The target was an EthD domain-containing protein from Pseudomonadota, possibly one domain of a larger chain. Its site spanned helices and neighboring strands, with nonpolar side chains bordered by charged ones.

Target sequence: MRGGRRASCLRLPIKWMTLMAKLVFFLKRKSDITPEQFREHYENSHVRLAQKYIGHLLTGYVRNYPTFAALDPSNVPAGTQPSPHDIGYDAITEMRVKDMAAIEEIGRIFNDPAIQPVLKADERKFLDDKATVMILCDERDTGVAFTQEPTTVLA

Starting minibinder, 86 residues: MSFASRFDAESGTFRLEGPITREEVEDLAAQLADGDPEEIFARLSDRDLRRIFILLMYYFFNNPEERDPELQRRIIEAYERSLARR

The two are predicted to dock like this:
């Protein structure tokens, strides 16, 4: 924080601008299950495994299940209505972390010989794991209120 | 396609512009197994070193038959040493 020792009390704290690292996973269900079965397994099994092994490294863990997809009407024939599954993925999952060191540690944990087979076996129950895409993001979050405190949770 | 084709002799570094193919990742893993990972990592920018590490970890997570625990340990140790030198 930069300011004179007698600077005005009107300076806003820098912490309202949050620069956080984020992993985003684009997940496609196995071809032989429904979207409802996919969601049920993810929420009731895989989320709990992820919380067990890497929950202490996360500052956010969000699953987004598409419910509606819109195409630009100028790019589609009249009367076309897209399915939410037309985007090619059944979930878009966000894992927010404090810094790059947390992402590096997630990578190490995912490859731990005692952990990797457990996670992979569960993924094979509901994912087309060859279709999964992972991206690394620089998250820029403007926020909506400074009165909200971050929740620090170890799962 | 070879990961070696990313080497730019003018800058002396690997350039990771654009998509990296599965074949390039497989070639990189082979070069790390046969050679010295720190030498390869030394020719990456700080940003690209971190990206390569994440890419390798994700590749090995999804391809357990290609995962060699000794190679993985060597990669992790070389990565940590390379970060410490920067």
């Amino acid at each position: 924080m930069r300011g004179g020792r007698r600077a005005s009390c009107l300076r806003l704290p820098i912490k309202w601008m949050t620069l956080m690292a984020k992993l985003v996973f684009f997940l496609k269900r196995k071809s032989d299950i429904t979207p409802e079965q996919f969601r049920e397994h993810y929420e009731n099994s895989h989320v709990r495994l992820a919380q067990k092994y890497i929950g202490h490294l996360l500052t956010g863990y969000v699953r987004n299940y598409p419910t509606f997809a819109a195409l630009d009407p100028s790019n589609v024939p009249a009367g076309t209505q897209p399915s939410p599954h037309d985007i090619g993925y059944d979930a878009i999952t966000e894992m927010r972390v404090k810094d790059m060191a947390a992402i590096e540690e997630i990578g190490r944990i995912f490859n731990d010989p005692a952990i990797q087979p457990v996670l992979k076996a569960d993924e094979r129950k509901f994912l087309d794991d060859k279709a999964t895409v992972m991206i690394l993001c620089d998250e820029r979050d403007t926020g909506v209120a400074f009165t909200q405190e971050p929740t620090t949770v170890l799962a | 396609m070879s990961f070696a084709s990313r080497f730019d002799a003018e800058s002396g570094t690997f350039r990771l512009e654009g998509p990296i193919t599965r074949e390039e990742v497989e070639d990189l893993a082979a070069q790390l197994a046969d050679g010295d990972p720190e030498e390869i990592f030394a020719r990456l920018s700080d940003r690209d070193l971190r990206r390569i590490f994440i890419l390798l970890m994700y590749y090995f997570f999804n391809n357990p038959e290609e995962r060699d625990p000794e190679l993985q340990r060597r990669i992790i140790e070389a990565y940590e040493r390379s970060l410490a030198r920067r």

All structures and binding effects were computed with a model rather than measured. Residues numbered 100 or above are the target's; lower numbers are the binder's unless stated otherwise. Each candidate was built from, and compared with, the best design so far, called the template.

## Candidate 1

The mutations were Y to F at position 58, F to Y at position 61 and E to D at position 80. In helix 3, Y58 had rested on M134, and F61 among F110, Q116, L119, K120 and E123; E80 in helix 4 had paired with R108. Computed binding went up, and this became the template. F58 added target F25, Y61 hydrogen-bonded to E123, and D80 kept the salt bridge. Removing a hydroxyl from a nonpolar patch and adding one beside a carboxylate plausibly helped, although no mutation was isolated.

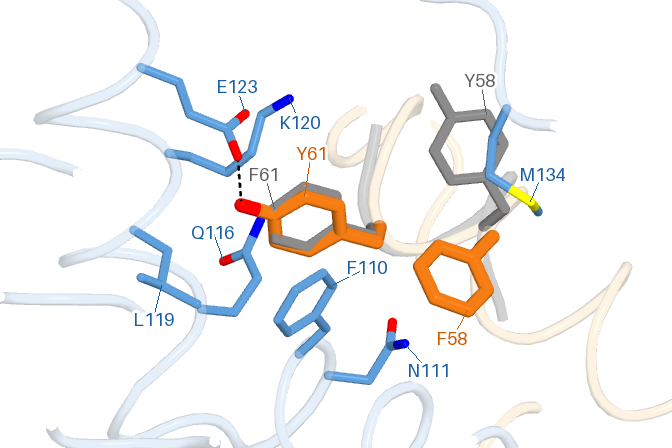
F to Y at position 61 and Y to F at position 58 (old side chains gray, new orange), with target F110, E123 and M134 (blue). Here and below, any dashes link polar atoms that lie close in one sampled model; the description keeps to bonds found in a majority of the models.

## Candidate 2

This candidate combined I to Y at position 54, F to L at position 58 and Y to W at position 79. I54 had contacted I103 and E104, F58 had met target F25 and M134, and Y79 in helix 4 had hydrogen-bonded to E104. It was a far poorer predicted binder. No reliable binding pose emerged, so crowding by the larger rings remained conjecture.

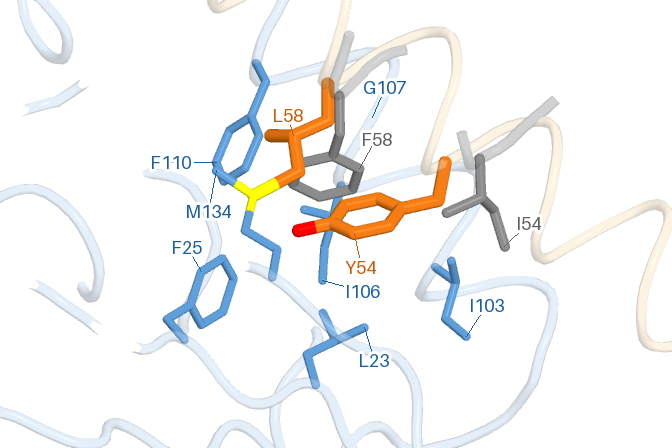
I to Y at position 54 and F to L at position 58, with target F25, I103 and M134.

## Candidate 3

Helix 4 received Q to E at position 72 and D to R at position 80. Q72 had hydrogen-bonded to the N111 backbone, and D80 had paired with R108. The predicted effect was negative. E72 only grazed N111, and R80 found no stable partner. Replacing an acid with a base opposite the positive R108 probably contributed.

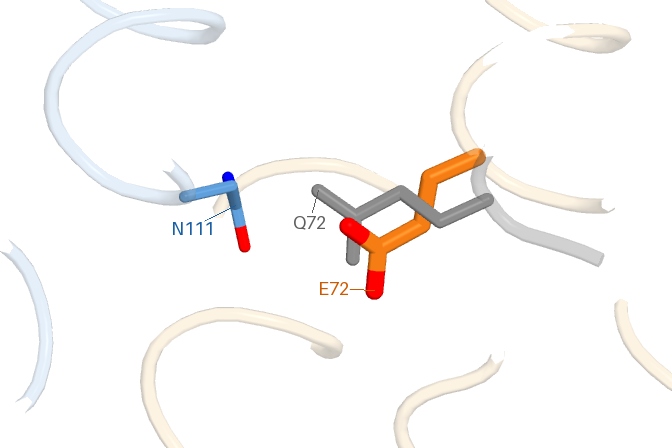
Q to E at position 72, with target N111.

## Candidate 4

The sole mutation was N to Q at position 62, where the end of helix 3 had brushed K120 and K130. The candidate was expected to be a stronger binder and was carried forward. Q62 hydrogen-bonded to K120, the D129 backbone and, through its own backbone, K130. The extra methylene apparently supplied useful reach, outweighing a lost salt bridge between E65 and K130.

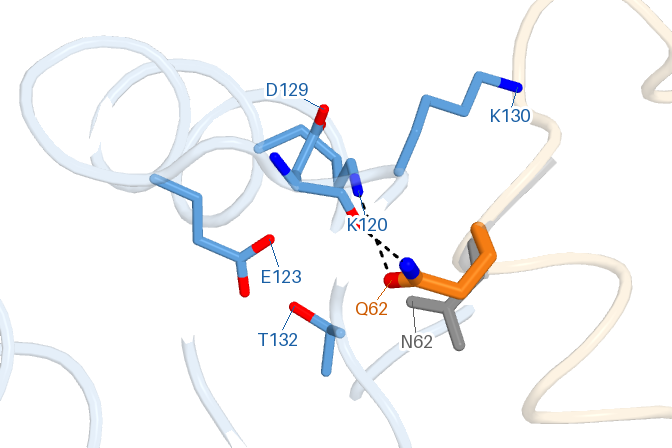
N to Q at position 62, with target K120, D129 and K130.

## Candidate 5

Helix 3 took F to G at position 53, I to Q at position 54 and F to N at position 60. F53 had covered E104 and R108, I54 had met I103, and F60 had skimmed N111. Computed binding went down. G53 made no lasting contact, Q54 touched I103 and L136, and the N60 backbone bonded to Q116. Lost nonpolar surface and glycine's tendency to loosen helices were plausible causes.

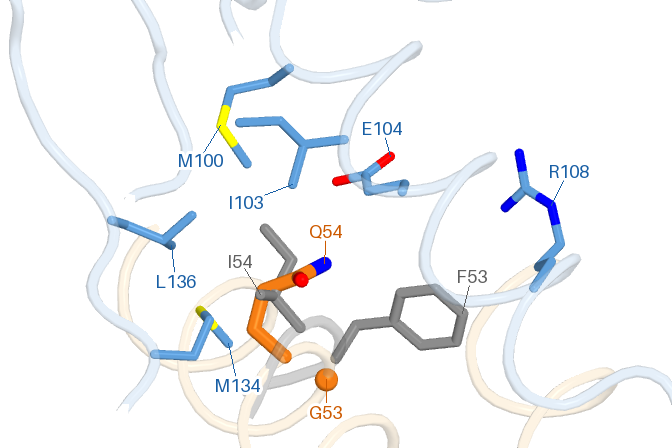
I to Q at position 54 and F to G at position 53, with target I103, E104 and R108.

## Candidate 6

I to E at position 54 accompanied F to L at position 58. I54 had leaned on I103, and F58 on T132 and M134. The predicted effect was strongly negative, and the binder could not be placed with confidence. A carboxylate near nonpolar I103 and acidic E104 may have compounded the loss of the ring.

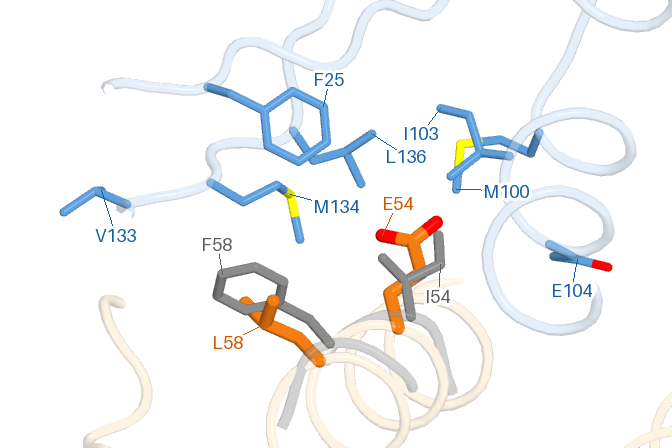
I to E at position 54 and F to L at position 58, overlaid on the template's pose, with target I103, E104 and M134.

## Candidate 7

The mutations were Y to R at position 61, E to G at position 65 and L to K at position 83. Y61 had lain between F110 and E123, loop residue E65 had paired with R124, and L83 had grazed E104. The result was a poorer predicted binder. R61 paired with E123 but lost packing on Q116 and L119, G65 lost its partner, and K83 paired with E104. Repulsion probably offset the new salt bridges, since R61 approached K120 and K83 approached R108.

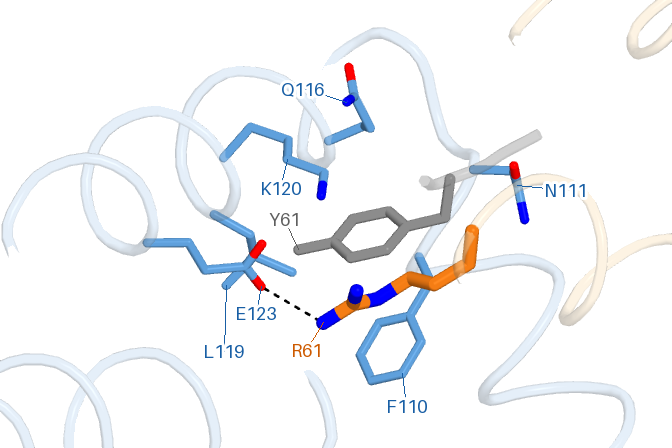
Y to R at position 61, with target F110, K120 and E123.

## Candidate 8

Y to V at position 61 came with N to E at position 63 and D to Y at position 80. Y61 had filled the pocket beside F110, loop residue N63 had hydrogen-bonded to K130, and D80 had paired with R108. Computed binding went down sharply, leaving no trustworthy pose. Valine was presumably too small for the pocket, and tyrosine could not replace the salt bridge.

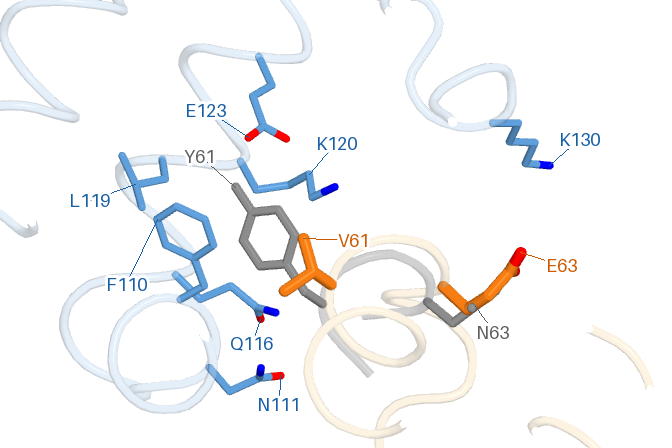
Y to V at position 61 and N to E at position 63, with target F110, E123 and K130.

## Candidate 9

This candidate carried E to D at position 17, a loop site without persistent target contact, and I to V at position 54, which had rested on I103. It was a better predicted binder and replaced the template. D17 stayed unengaged, while V54 touched both I103 and E104. R50 gained packing on E104, although Q62 lost its bond to K120. The smaller valine may have let helix 3 settle more snugly, but it was not tested alone.

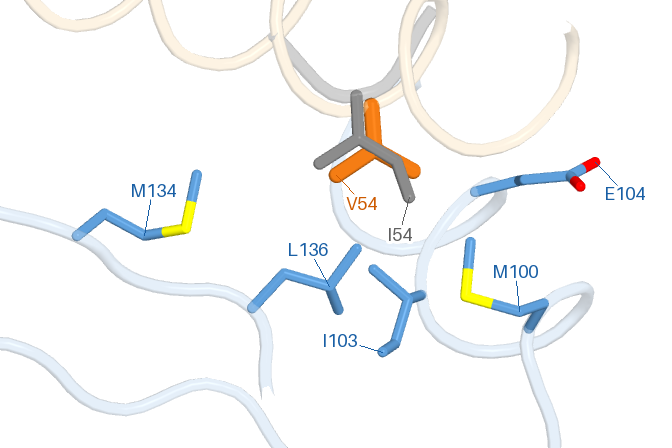
I to V at position 54, with target I103 and E104.

## Candidate 10

The mutations were I to L at position 40, Y to H at position 61 and Y to F at position 79. I40 in helix 2 had no regular partner; Y61 and Y79 had hydrogen-bonded to E123 and E104, respectively. Computed binding was essentially unchanged, and the template stayed. L40 remained unengaged, H61 bonded to E123 and the F110 backbone, and F79 still lay against E104. Histidine, another polar ring, seemed able to fill much of tyrosine's role.

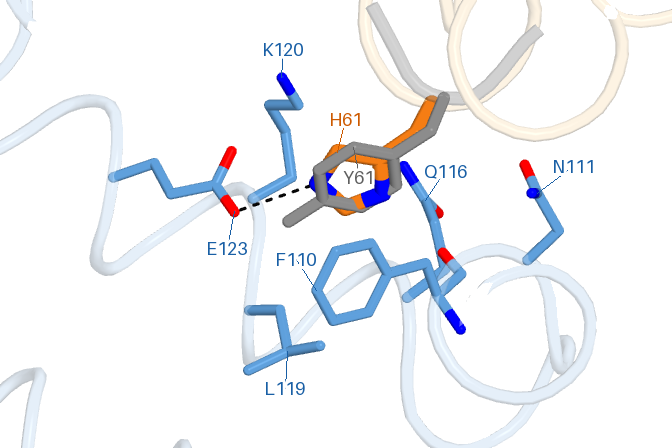
Y to H at position 61, with target F110, K120 and E123.

## Candidate 11

D to E at position 46 was combined with N to W at position 63 and Y to F at position 79. Of the old residues, only Y79 had consistently engaged the target, at E104. The predicted effect was positive, and all three were kept. E46 remained free, W63 lay against K130, F79 retained its packing, and Q62 gained bonds to the K130 and T132 backbones. Tryptophan against the lysine's aliphatic stem may have steadied the loop, though its contribution was not separated.

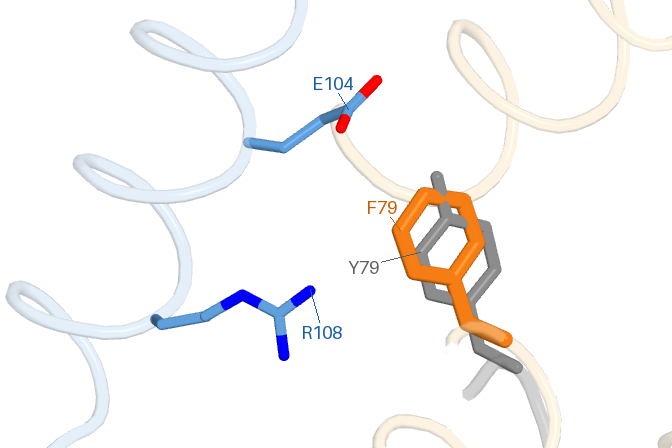
Y to F at position 79, with target E104 and R108.

## Candidate 12

The mutations were Y to L at position 61, Q to V at position 62 and I to W at position 76. Y61 had occupied its pocket, Q62 had bonded to the D129, K130 and T132 backbones, and I76 had brushed R108. This was expected to be a much weaker binder, with no dependable pose. Neither leucine nor valine can form side-chain hydrogen bonds, which likely undermined two adjacent anchors.

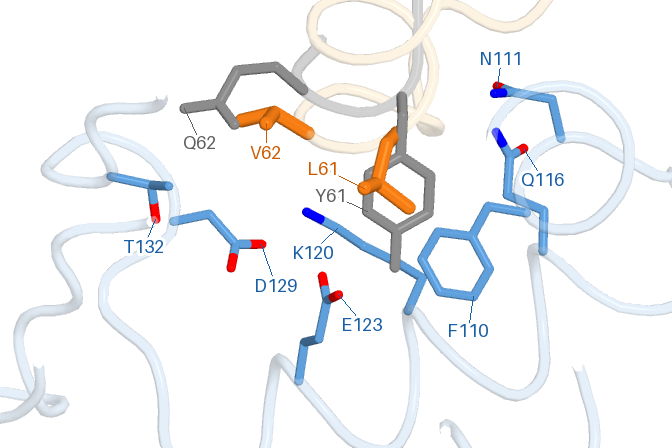
Y to L at position 61 and Q to V at position 62, with target E123, D129 and T132.

## Candidate 13

R to Y at position 47 joined F to M at position 58 and L to F at position 83. R47 had paired with D138, F58 had contacted target F25 and M134, and L83 had skimmed E104. Computed binding went down. Y47 only grazed target L19, M58 met F110 and M134, and F83 had no stable contact. The lost salt bridge and aromatic pairing may both have mattered.

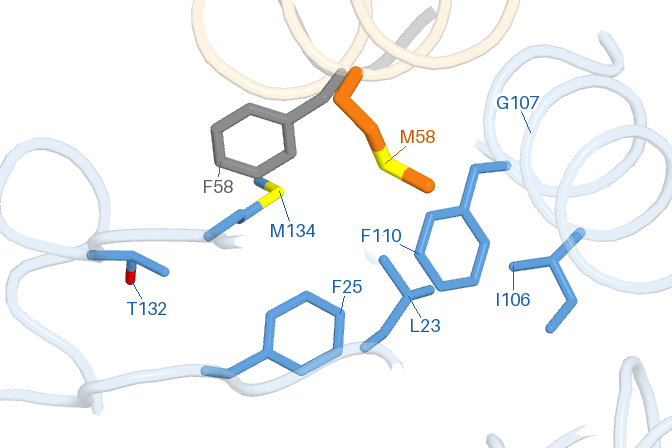
F to M at position 58, with target F25, F110 and M134.

## Candidate 14

F to I at position 58 was tested alone, replacing the ring that met target F25 and M134. The candidate was a poorer predicted binder. I58 retained only M134, and Q62 lost its bonds to the K130 and T132 backbones. Hydrophobicity alone seemed insufficient: the ring apparently supplied reach toward target F25 and helped position the end of the helix.

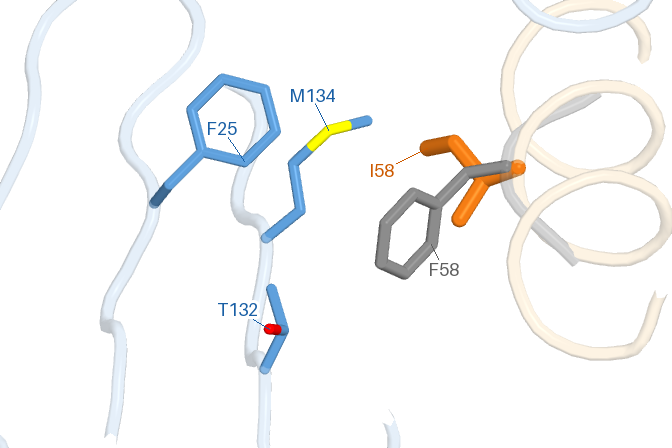
F to I at position 58, with target F25, T132 and M134.

## Candidate 15

The mutations were R to F at position 50, F to H at position 53 and L to K at position 83. R50 had touched M100 and paired with E104, F53 had covered E104 and R108, and L83 had grazed E104. The predicted effect was negative. F50 contacted M100, I103, E104 and L136, H53 kept only E104, and K83 formed a salt bridge with it. However, V54 shifted from I103 to M134 and F58 left target F25, suggesting that helix 3 sat less well.

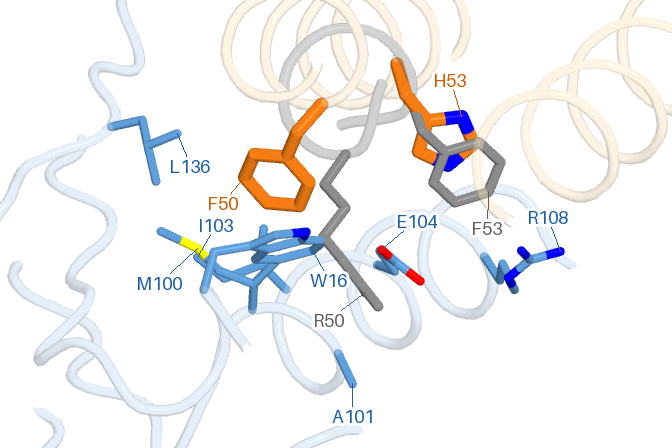
R to F at position 50 and F to H at position 53, with target M100, E104 and R108.

## Candidate 16

This candidate had V to I at position 54, Q to E at position 62 and Q to S at position 72. V54 had met I103 and E104, Q62 had bonded to target backbone, and Q72 had brushed N111. It was expected to be a weaker binder. I54 and S72 kept similar contacts, while E62 traded the backbone bonds for a K120 salt bridge close to acidic E123. Losing the amide's hydrogen-bond donor and adding repulsion probably contributed.

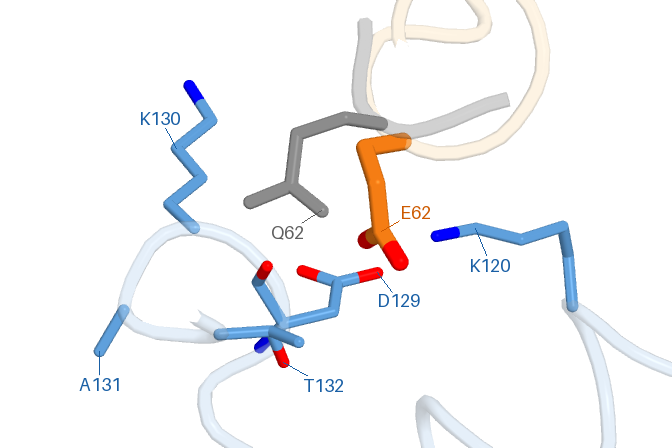
Q to E at position 62, with target K120, D129 and T132.

## Candidate 17

The only mutation was L to F at position 83, where helix 4 had lightly touched E104. Computed binding went down. F83 made no lasting contact, and Q72 gained a bond to the N111 backbone. These contacts did not explain the decline.

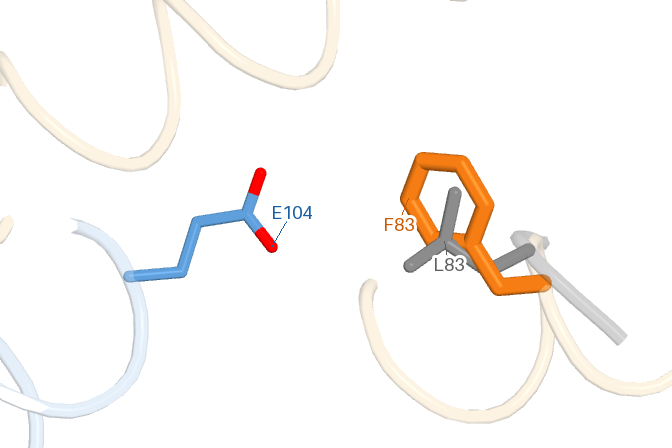
L to F at position 83, with target E104.

## Overall design and target preferences

Candidate 11 was the best design, a far better predicted binder than the start, with a confidently modelled interface. It accumulated the mutations of candidates 1, 4, 9 and 11.

Final sequence: MSFASRFDAESGTFRLDGPITREEVEDLAAQLADGDPEEIFARLSERDLRRIFVLLMFYFYQWPEERDPELQRRIIEAFDRSLARR

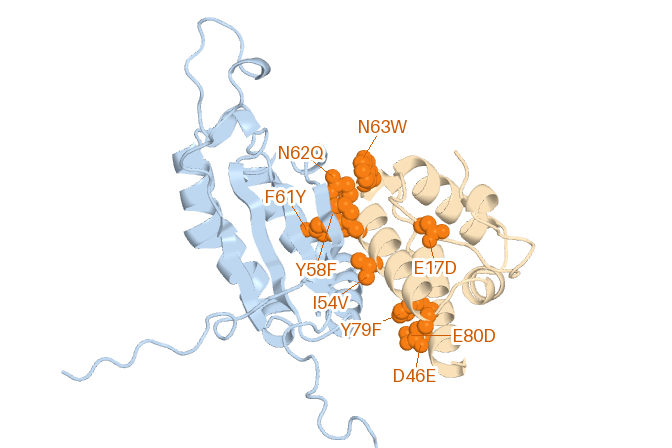
The final complex, with the target pale blue, the binder pale orange and side chains differing from the start as orange spheres.

The predictions favored an interface carried by helix 3: phenylalanine at 53 across E104 and R108, a compact nonpolar residue at 54 against I103, and phenylalanine at 58 against target F25 and M134. They favored a hydrogen-bonding ring at 61 facing E123 and glutamine at 62 reaching the target backbone. Around this core, R47, R50, E65 and D80 complemented the charges of D138, E104, K130 and R108, respectively, while W63 and F79 covered K130 and E104.

The predictions disfavored non-aromatic residues at 58 or 61, polar or bulky ones at 54, glutamate or valine at 62, phenylalanine at 83, and loss of the charges at 47, 50 or 80. Most of these cautions came from combined mutations, so individual contributions remained uncertain.